Tuning a nanobody against a DM2 domain-containing protein

The nanobody covered a patch of its target, a DM2 domain-containing protein, made of helical faces, neighbouring loops and the N-terminal tail. Nonpolar side chains lay there among arginines and lysines.

Target sequence: MKPLPVSPALKKFVGAPEVSRPEAVKKIWDHIKSNNLQNPANKREIRCDDKLKSIFDGKETVGMMEIAELKACGILDKENSHI

Starting nanobody: QVQLVESGGGLVQPGGSLRLSCAASGSISSYNSMGWYRQAPGKQRELVAHISGGGRTNYADSVKGRFTISRDNAKNTVYLQMNSLKPEDTAVYYCNEWAYRWDDEEGTLVEAYDSWGQGTQVTVSS

The predicted pose of the binder on its target:
Amino acid sequence: MKPLPVSPALKKFVGAPEVSRPEAVKKIWDHIKSNNLQNPANKREIRCDDKLKSIFDGKETVGMMEIAELKACGILDKENSHI
Amino acid sequence: QVQLVESGGGLVQPGGSLRLSCAASGSISSYNSMGWYRQAPGKQRELVAHISGGGRTNYADSVKGRFTISRDNAKNTVYLQMNSLKPEDTAVYYCNEWAYRWDDEEGTLVEAYDSWGQGTQVTVSS
């Protein structure tokens, strides 16, 4: 079963021509942890750096649940079509 | 590991209706979303309907107004009500579950899964 398509921005972030959703989410979390991007008072809130802004439509912060929904991935990008 | 169990496919005349069900069994997750995809012979697998963890739905343009996705969170089951079926809807329909497990104490992702059923055939005969 082929992985579902993901956005070009997400492909650039992970550095691979194809990526599964579990792999993409894992790489996003590796990046968050290695760059200490969580709000220490609320670990569910992530403070986006430039790389995360590139996949989350320029948002300054994203929540843990927003990452779970993979809004930057092709299957969910249409839920916020006005962004 | 999640085991997806699909049911409800079959042979139906144009204009008829079918209701597909898909139950997940197994893993505990902090978030899941579920969906239905279909693949006709010689074509790529395409999204039919998706329902997010928060209940937001999305449909392919070709099925809007005819198909309805719903879920029962207590049973971890997703349904696809298919009305006004056309020969073009003939395909194998696959259930999908996206699951994401979070640990609040560590503030981290523990695991994530993208699981697929074996598929159920829907045939709309002219």
């Amino acid at each position: 079963m082929k992985p579902l398509p993901v956005s070009p921005a997400l492909k650039k972030f992970v550095g691979a021509p194809e990526v599964s959703r579990p792999e993409a989410v894992k790489k996003i979390w590796d990046h968050i942890k290695s760059n200490n991007l969580q709000n220490p008072a609320n670990k569910r809130e992530i403070r986006c750096d430039d790389k995360l802004k590139s996949i989350f439509d320029g948002k300054e912060t994203v929540g843990m649940m927003e990452i779970a929904e993979l809004k930057a991935c092709g299957i969910l990008d249409k839920e916020n079509s006005h962004i | 590991q999640v085991q997806l169990v699909e049911s409800g496919g079959g042979l139906v005349q144009p204009g008829g209706s079918l209701r597909l069900s898909c139950a997940a069994s197994g893993s505990i997750s902090s978030y899941n979303s579920m969906g239905w995809y279909r693949q006709a012979p010689g074509k790529q697998r395409e999204l039919v309907a998706h329902i997010s963890g928060g209940g937001r739905t999305n449909y392919a343009d070709s099925v809007k107004g005819r198909f309805t996705i719903s879920r029962d969170n207590a049973k971890n089951t997703v349904y696809l009500q298919m009305n006004s079926l056309k020969p073009e809807d003939t395909a194998v329909y696959y259930c999908n579950e996206w699951a994401y497990r979070w640990d609040d104490e560590e503030g981290t992702l523990v695991e994530a899964y993208d699981s697929w059923g074996q598929g159920t055939q829907v045939t709309v005969s002219s």

Numbering runs sequentially along each chain, with no antibody scheme. At the start, the binder's CDR3 loop lay across the target's helical Arg21, Pro22, Val25, Trp29, Met64 and Ala68 and reached Arg44 in a loop. CDR1 met the target's Met65, while the framework held its tail at Met1, Lys2 and Leu4.

Every structure and every effect on binding here is a model's prediction, not a measurement. Each design was made from, and compared with, the best one so far, called the template. All swaps were in the binder.

1. Y31S+N58H+E105R was predicted to weaken binding. The binder's Tyr31 had rested against the target's Met65, a contact that the short serine did not keep. Position 58 had no lasting contact either way, and Arg105 gave up glutamate's faint touch on the target's Lys43. The binder also moved, and no single swap could be blamed. The starting design remained the template.

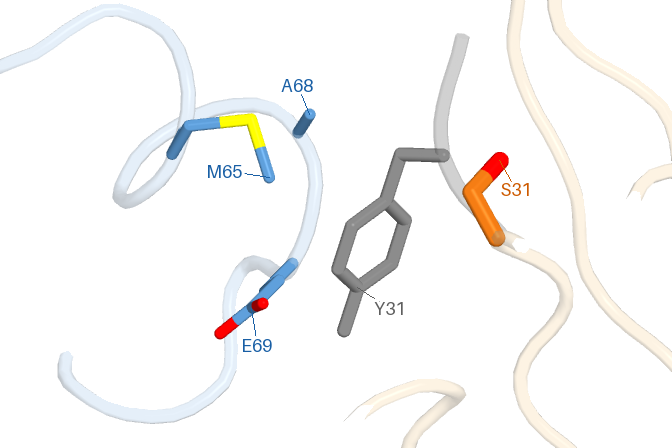
Y31S, with the old side chain in gray, the new one in orange and the target's Met65, Ala68 and Glu69 in blue. Only one of the repeated predictions is pictured each time, with dashes for its possible hydrogen bonds; the description keeps to bonds found in a majority of the models.

2. R56S left predicted binding about the same. Arg56 in CDR2 had sat near the target's Lys71, positive charge beside positive charge, whereas serine made no persistent contact. Removing that pairing brought no evident benefit, so the repulsion was probably mild. The swap was not kept.

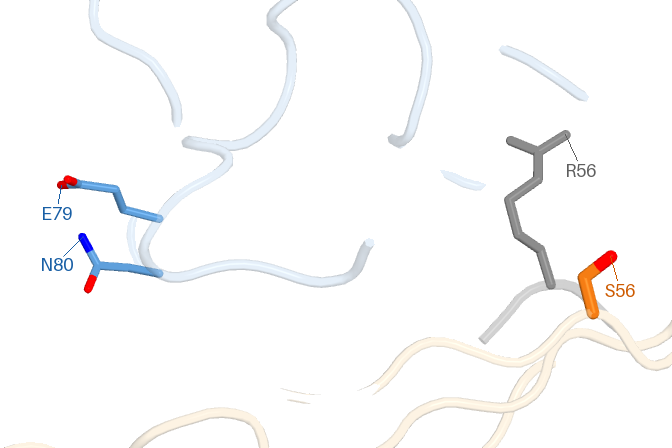
R56S beside the target's Glu79 and Asn80.

3. Y100V gave a predicted gain. Tyr100 in CDR3 had spanned the target's Val25, Met64, Ile67 and Ala68 and hydrogen-bonded to its Trp29. Valine kept only Ala68, but the binder's Glu105 gained a backbone hydrogen bond with the target's Lys43, and its Leu109 reached the target's Lys26. A smaller nonpolar side chain may have let the rest of the loop settle better. This design became the template.

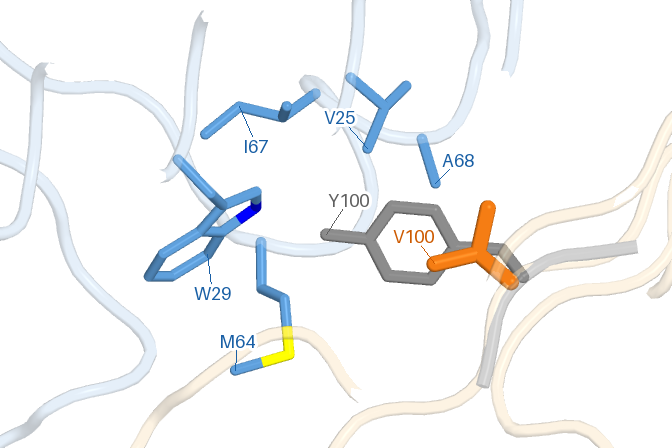
Y100V among the target's Val25, Trp29, Met64, Ile67 and Ala68.

4. W98G was predicted to destabilize the complex severely. Trp98 in CDR3 had lain against the target's Arg21, Pro22 and Val25 and hydrogen-bonded to the backbone of its Ala68. Glycine only grazed Arg21, and the binder shifted. Tryptophan's broad ring and polar NH apparently tied the two helical faces together. The template stood.

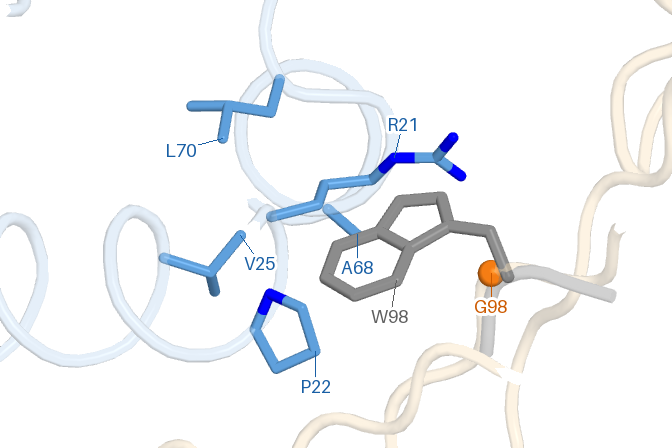
W98G with the target's Arg21, Pro22, Val25, Ala68 and Leu70.

5. S30D+R56K+G107D brought a large predicted loss. Asp30 and Lys56 touched the target only lightly. Asp107 kept glycine's backbone hydrogen bonds with the target's Lys33 and Gln38 and added a salt bridge to its Lys43. However, the binder moved, losing contacts with the target's Met1, Lys2 and Pro22. The new charge pair evidently did not make up for the rearrangement, and the swaps were dropped.

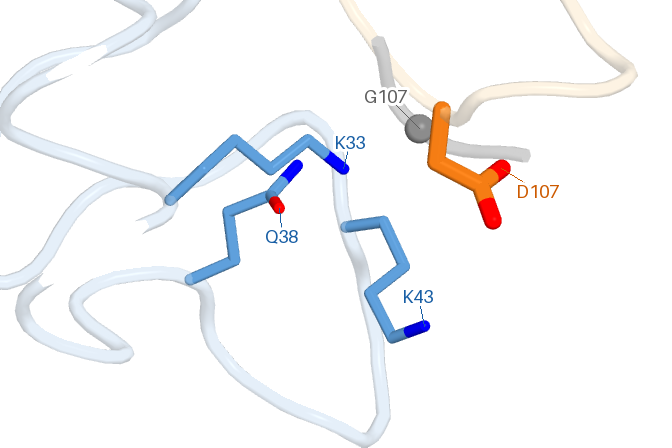
G107D near the target's Lys33, Gln38 and Lys43.

6. Y31F+V100Y+D114E was less likely to bind, by the model. The template's Tyr31 lay against the target's Met65, Ala68 and Glu69, but phenylalanine kept only Met65. Tyr100 reached the target's Met64 as well as Ala68, and Glu114 preserved aspartate's salt bridge to its Arg21. The binder shifted and lost backbone hydrogen bonds with the target's Lys33 and Lys43. Restoring Tyr100 plausibly contributed, given design 3, and the template was unchanged.

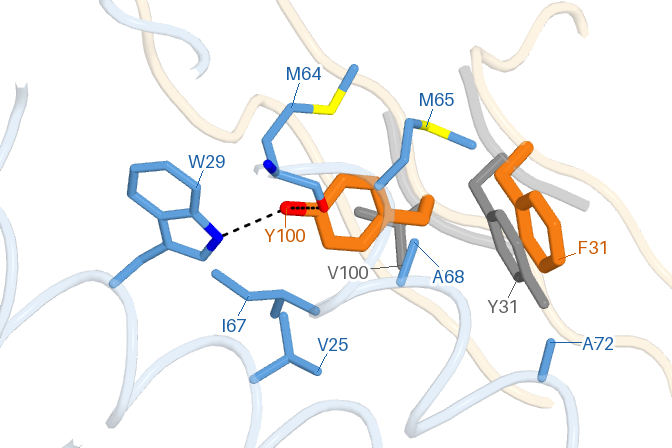
Y31F and V100Y with target residues including Trp29, Met64, Met65 and Ala68.

7. Y31R+E106V+D114L was predicted to weaken binding greatly. The model could not place this binder reliably, so only the old contacts offered clues. The swaps removed the Tyr31 ring, replaced Glu106, whose backbone bonded to the target's Lys33, and took away the charge that Asp114 paired with its Arg21. Any of these could have mattered, and none was kept.

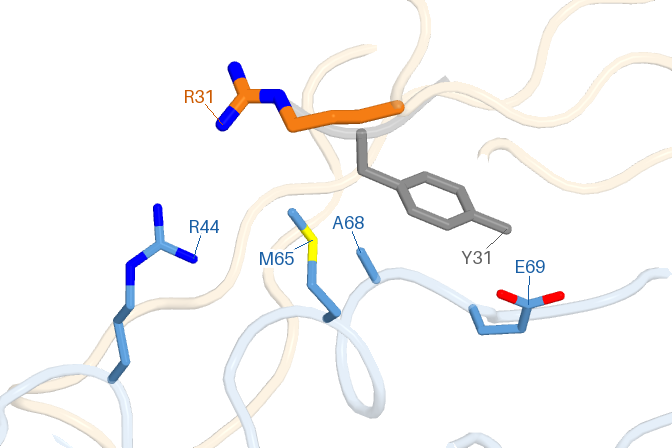
Y31R, laid onto the template's pose, with the target's Arg44, Met65, Ala68 and Glu69.

8. N96D+V100T+D104E came out as a predicted loss. Asp96 turned a hydrogen bond with the target's Arg21 into a salt bridge, and Glu104 maintained the bridge to its Arg44. The more polar Thr100 merely brushed the target's Ala68, and the shifted binder lost framework contacts with the tail. Matching charges was not enough in this combination, so the template stayed.

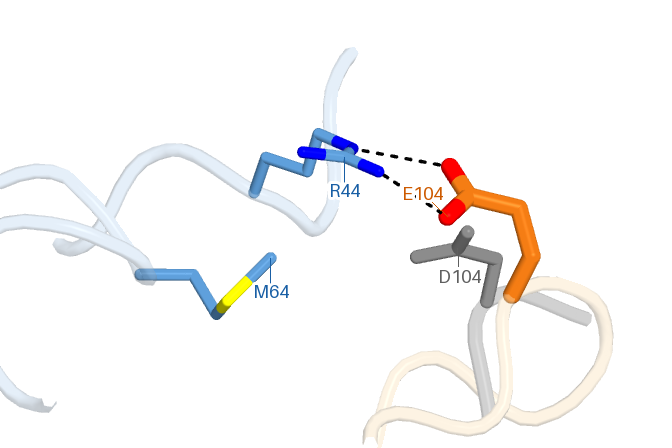
D104E next to the target's Arg44 and Met64.

9. N96S was predicted to destabilize the complex. Like asparagine, serine at this CDR3 position hydrogen-bonded to the target's Arg21. Yet the binder moved, and its framework residues Tyr37 and Trp116 came away from the target's Leu4. The shorter side chain may have needed a different approach to make the same bond. Asn96 was retained.

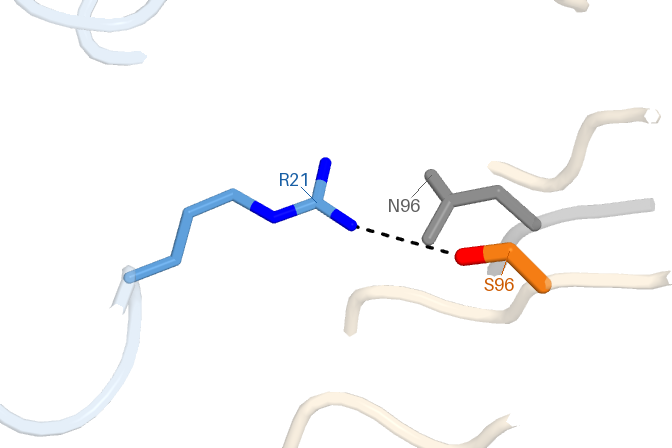
N96S beside the target's Arg21.

10. D104S+L109N+Y113Q was predicted to strengthen binding. Ser104 gave up aspartate's salt bridge to the target's Arg44, and Asn109 lost leucine's contacts with its Val25, Lys26 and Trp29. Position 113 skimmed the target's Pro22 before and after. As the binder shifted, neighbours in CDR3 took over: Val110 met Trp29, Ala112 met Val25, and Glu105 paired with Arg44. The gain may have come from this reseating of the loop, though no swap was tested alone. All three entered the template.

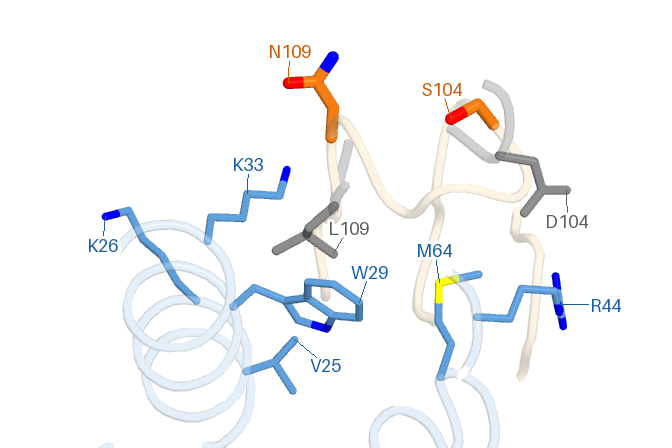
L109N and D104S with the target's Val25, Lys26, Trp29, Lys33, Arg44 and Met64.

11. V100F+E105R+T108G produced a large predicted loss. Phe100 spread from the target's Ala68 onto Met65 and Glu69, while the binder's Tyr31 lost Ala68 and Glu69, suggesting that the rings competed for space. Arg105 abolished the salt bridge to the target's Arg44, and Gly108 kept the backbone bond with its Lys33. Crowding and charge reversal were both plausible causes. The template was left as it was.

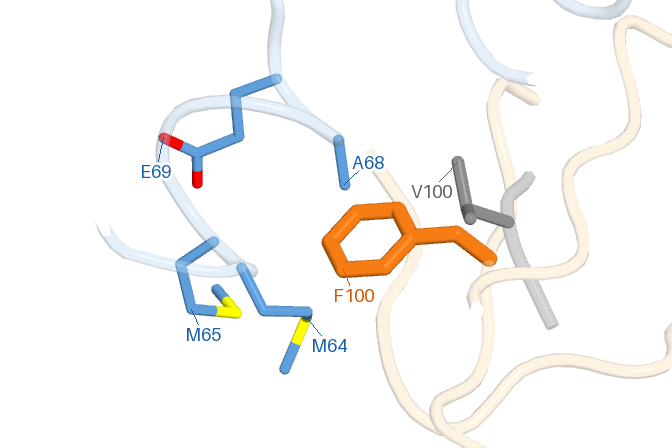
V100F against the target's Met64, Met65, Ala68 and Glu69.

12. W102V+E106W+A112L was far less likely to bind, by the model, and yielded no trustworthy arrangement. In the template, Trp102 covered the target's Met64, Met65 and Ala68, Glu106 met its Gln38 and Lys43, and Ala112 sat against its Pro22 and Val25. Shrinking the first could have uncovered nonpolar surface, and enlarging the others could have caused crowding. These swaps were set aside.

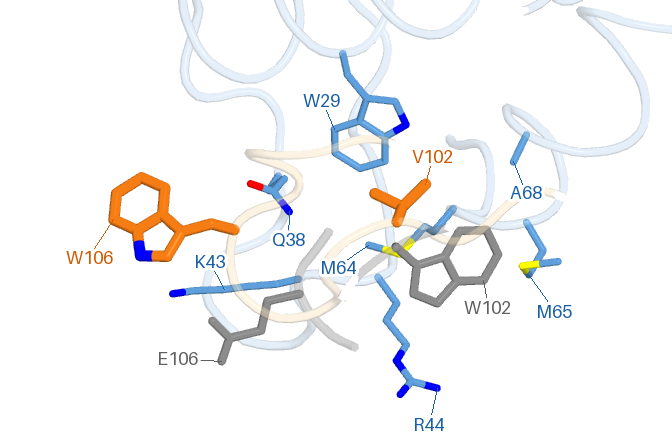
W102V and E106W with target residues including Gln38, Lys43, Met64, Met65 and Ala68.

13. Y31F+S104L+A112L was predicted to destabilize the complex sharply, again with no dependable placement. The swaps removed the hydroxyl of Tyr31, enlarged Ser104 near the target's Met64, and put leucine where Ala112 met its Pro22 and Val25. Sharing A112L with design 12 hinted at limited room there, although Y31F had also appeared in a predicted loss. The template held.

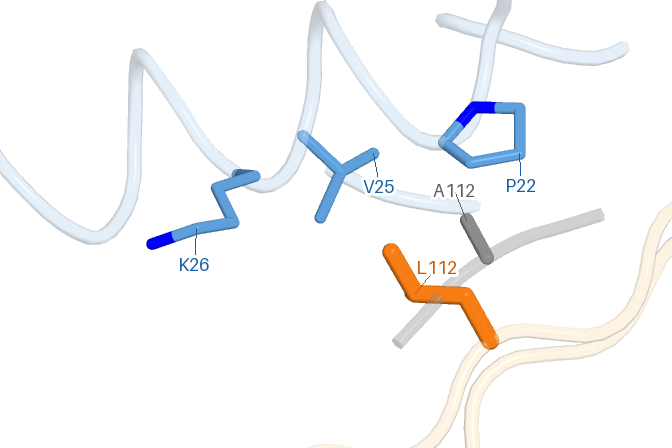
A112L facing the target's Pro22, Val25 and Lys26.

14. G107D made no clear difference to predicted binding. The backbone of Gly107 had hydrogen-bonded to the target's Lys33, while aspartate found no regular partner, not even the Lys43 it had paired with in design 5. On this template, that backbone bond seemed dispensable. Glycine stayed.

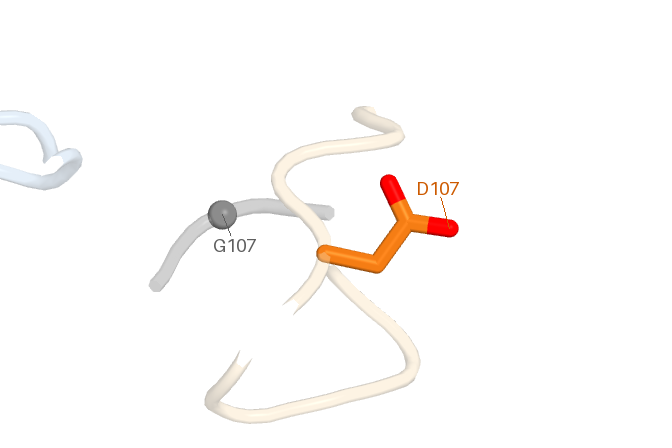
G107D, with the old binder laid onto the new pose and no target residue near enough to be drawn.

15. W98E led to a large predicted loss, and the model settled on no reliable complex. Trp98 had contacted the target's Arg21, Pro22, Val25 and Leu70 and the backbone of its Ala68. Glutamate might in principle pair with Arg21, but it offers little to the nonpolar residues around it. As with glycine, losing the ring was the likely problem, and Trp98 was kept.

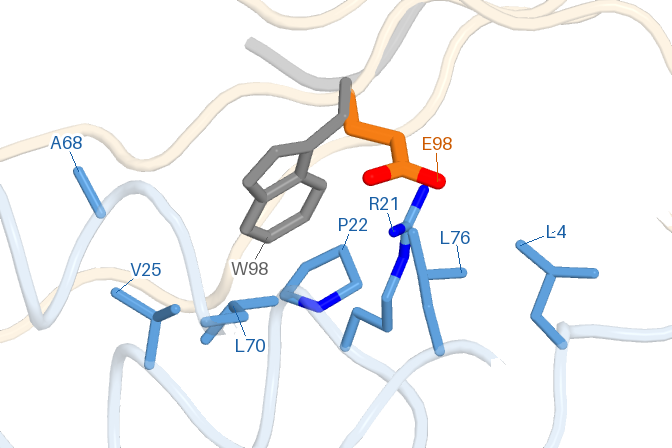
W98E, laid onto the template's pose, among target residues including Arg21, Pro22, Val25, Ala68 and Leu70.

16. Y31I was predicted to weaken binding greatly. Of the target's Met65, Ala68 and Glu69, isoleucine retained only Met65, and the binder's Trp102 also lost Ala68. This single swap suggested that a nonpolar side chain was not enough here and that tyrosine's shape and reach mattered. Tyr31 remained.

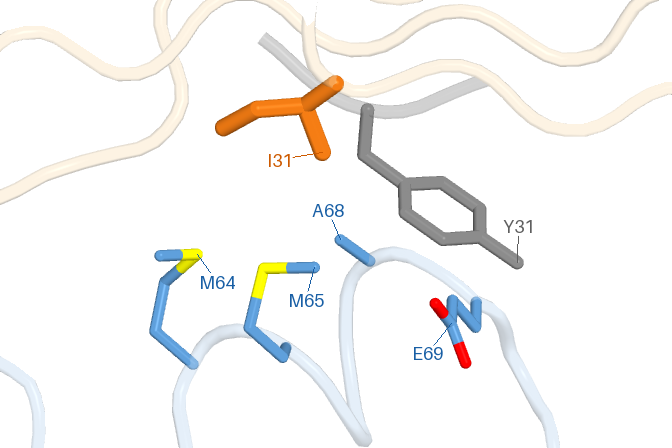
Y31I with the target's Met64, Met65, Ala68 and Glu69.

17. Y59L was neutral for predicted binding. Neither tyrosine nor leucine at this CDR2 position stayed in touch with the target, which probably explained the indifference. The template did not change.

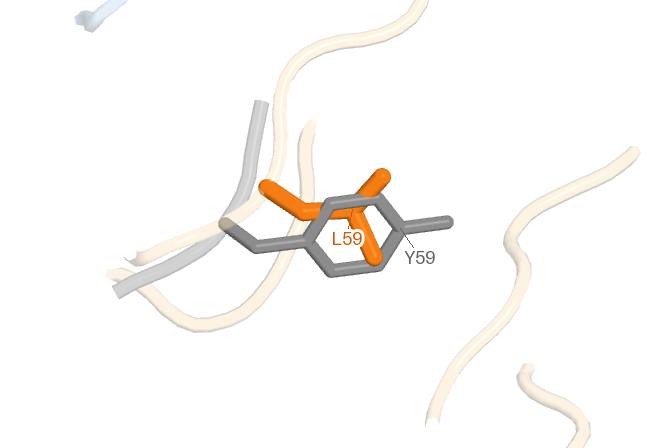
Y59L, with no target residue close enough to be drawn.

18. V100T resulted in a large predicted loss, with no credible placement of the binder. Val100 had rested on the target's Ala68. Threonine is nearly the same size but trades a methyl group for a hydroxyl, which may have been costly against that nonpolar surface. The same swap could have contributed in design 8. Valine was kept.

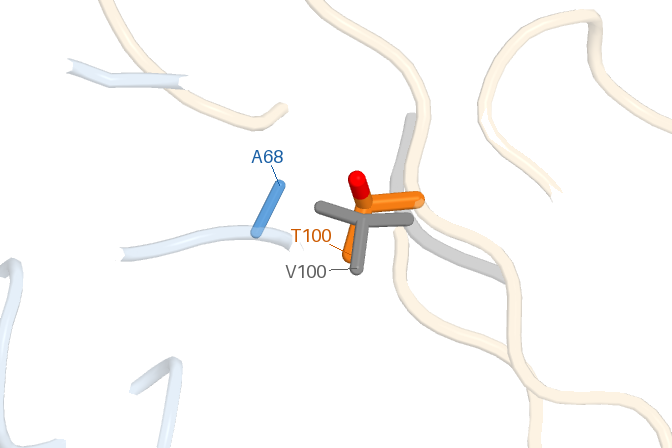
V100T beside the target's Ala68.

The best design overall was design 10, carrying Y100V+D104S+L109N+Y113Q. It was predicted to bind better than the starting nanobody, with moderate confidence in the modelled interface.

Final nanobody: QVQLVESGGGLVQPGGSLRLSCAASGSISSYNSMGWYRQAPGKQRELVAHISGGGRTNYADSVKGRFTISRDNAKNTVYLQMNSLKPEDTAVYYCNEWAVRWDSEEGTNVEAQDSWGQGTQVTVSS

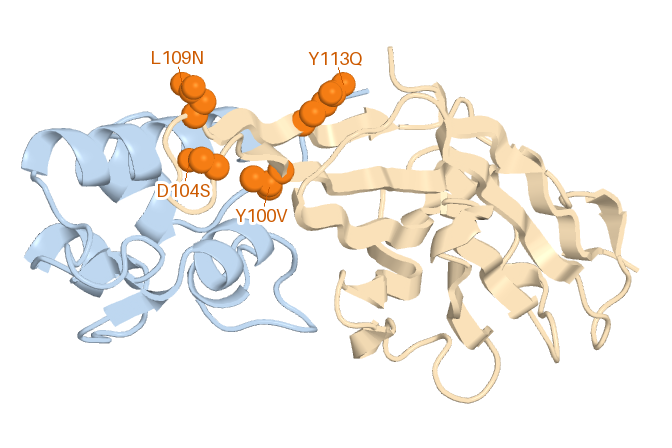
The whole final complex, with the target in pale blue, the binder in pale orange and side chains that differ from the start as orange spheres.

For this target, the predictions favored a binder with aromatic side chains at two positions and a small nonpolar one at a third. Trp98 covered the target's Arg21, Pro22, Val25 and Leu70, Tyr31 lay along its Met65, Ala68 and Glu69, and Val100 sat on its Ala68. Single swaps supported each choice, as they did Asn96 over serine opposite the target's Arg21.

Evidence was less direct for the binder's Trp102 over the target's Met64 and Met65, the small Ala112 against its Pro22 and Val25, and the acidic Asp114 and Glu105 opposite its Arg21 and Arg44, since these were changed only in combinations. Polar residues at binder positions 104, 109 and 113 were favored as a set. The framework's Tyr37, Arg45, Tyr94 and Trp116 held the target's tail but were never swapped, while the single swaps at 56, 59 and 107 mattered little.

The predictions argued against removing the ring at binder position 98, replacing the tyrosine at 31, putting an aromatic or polar side chain at 100 and, more tentatively, enlarging 112. They also argued against judging a swap by its own contacts, because designs that added a salt bridge fared worse when the rest of the interface moved.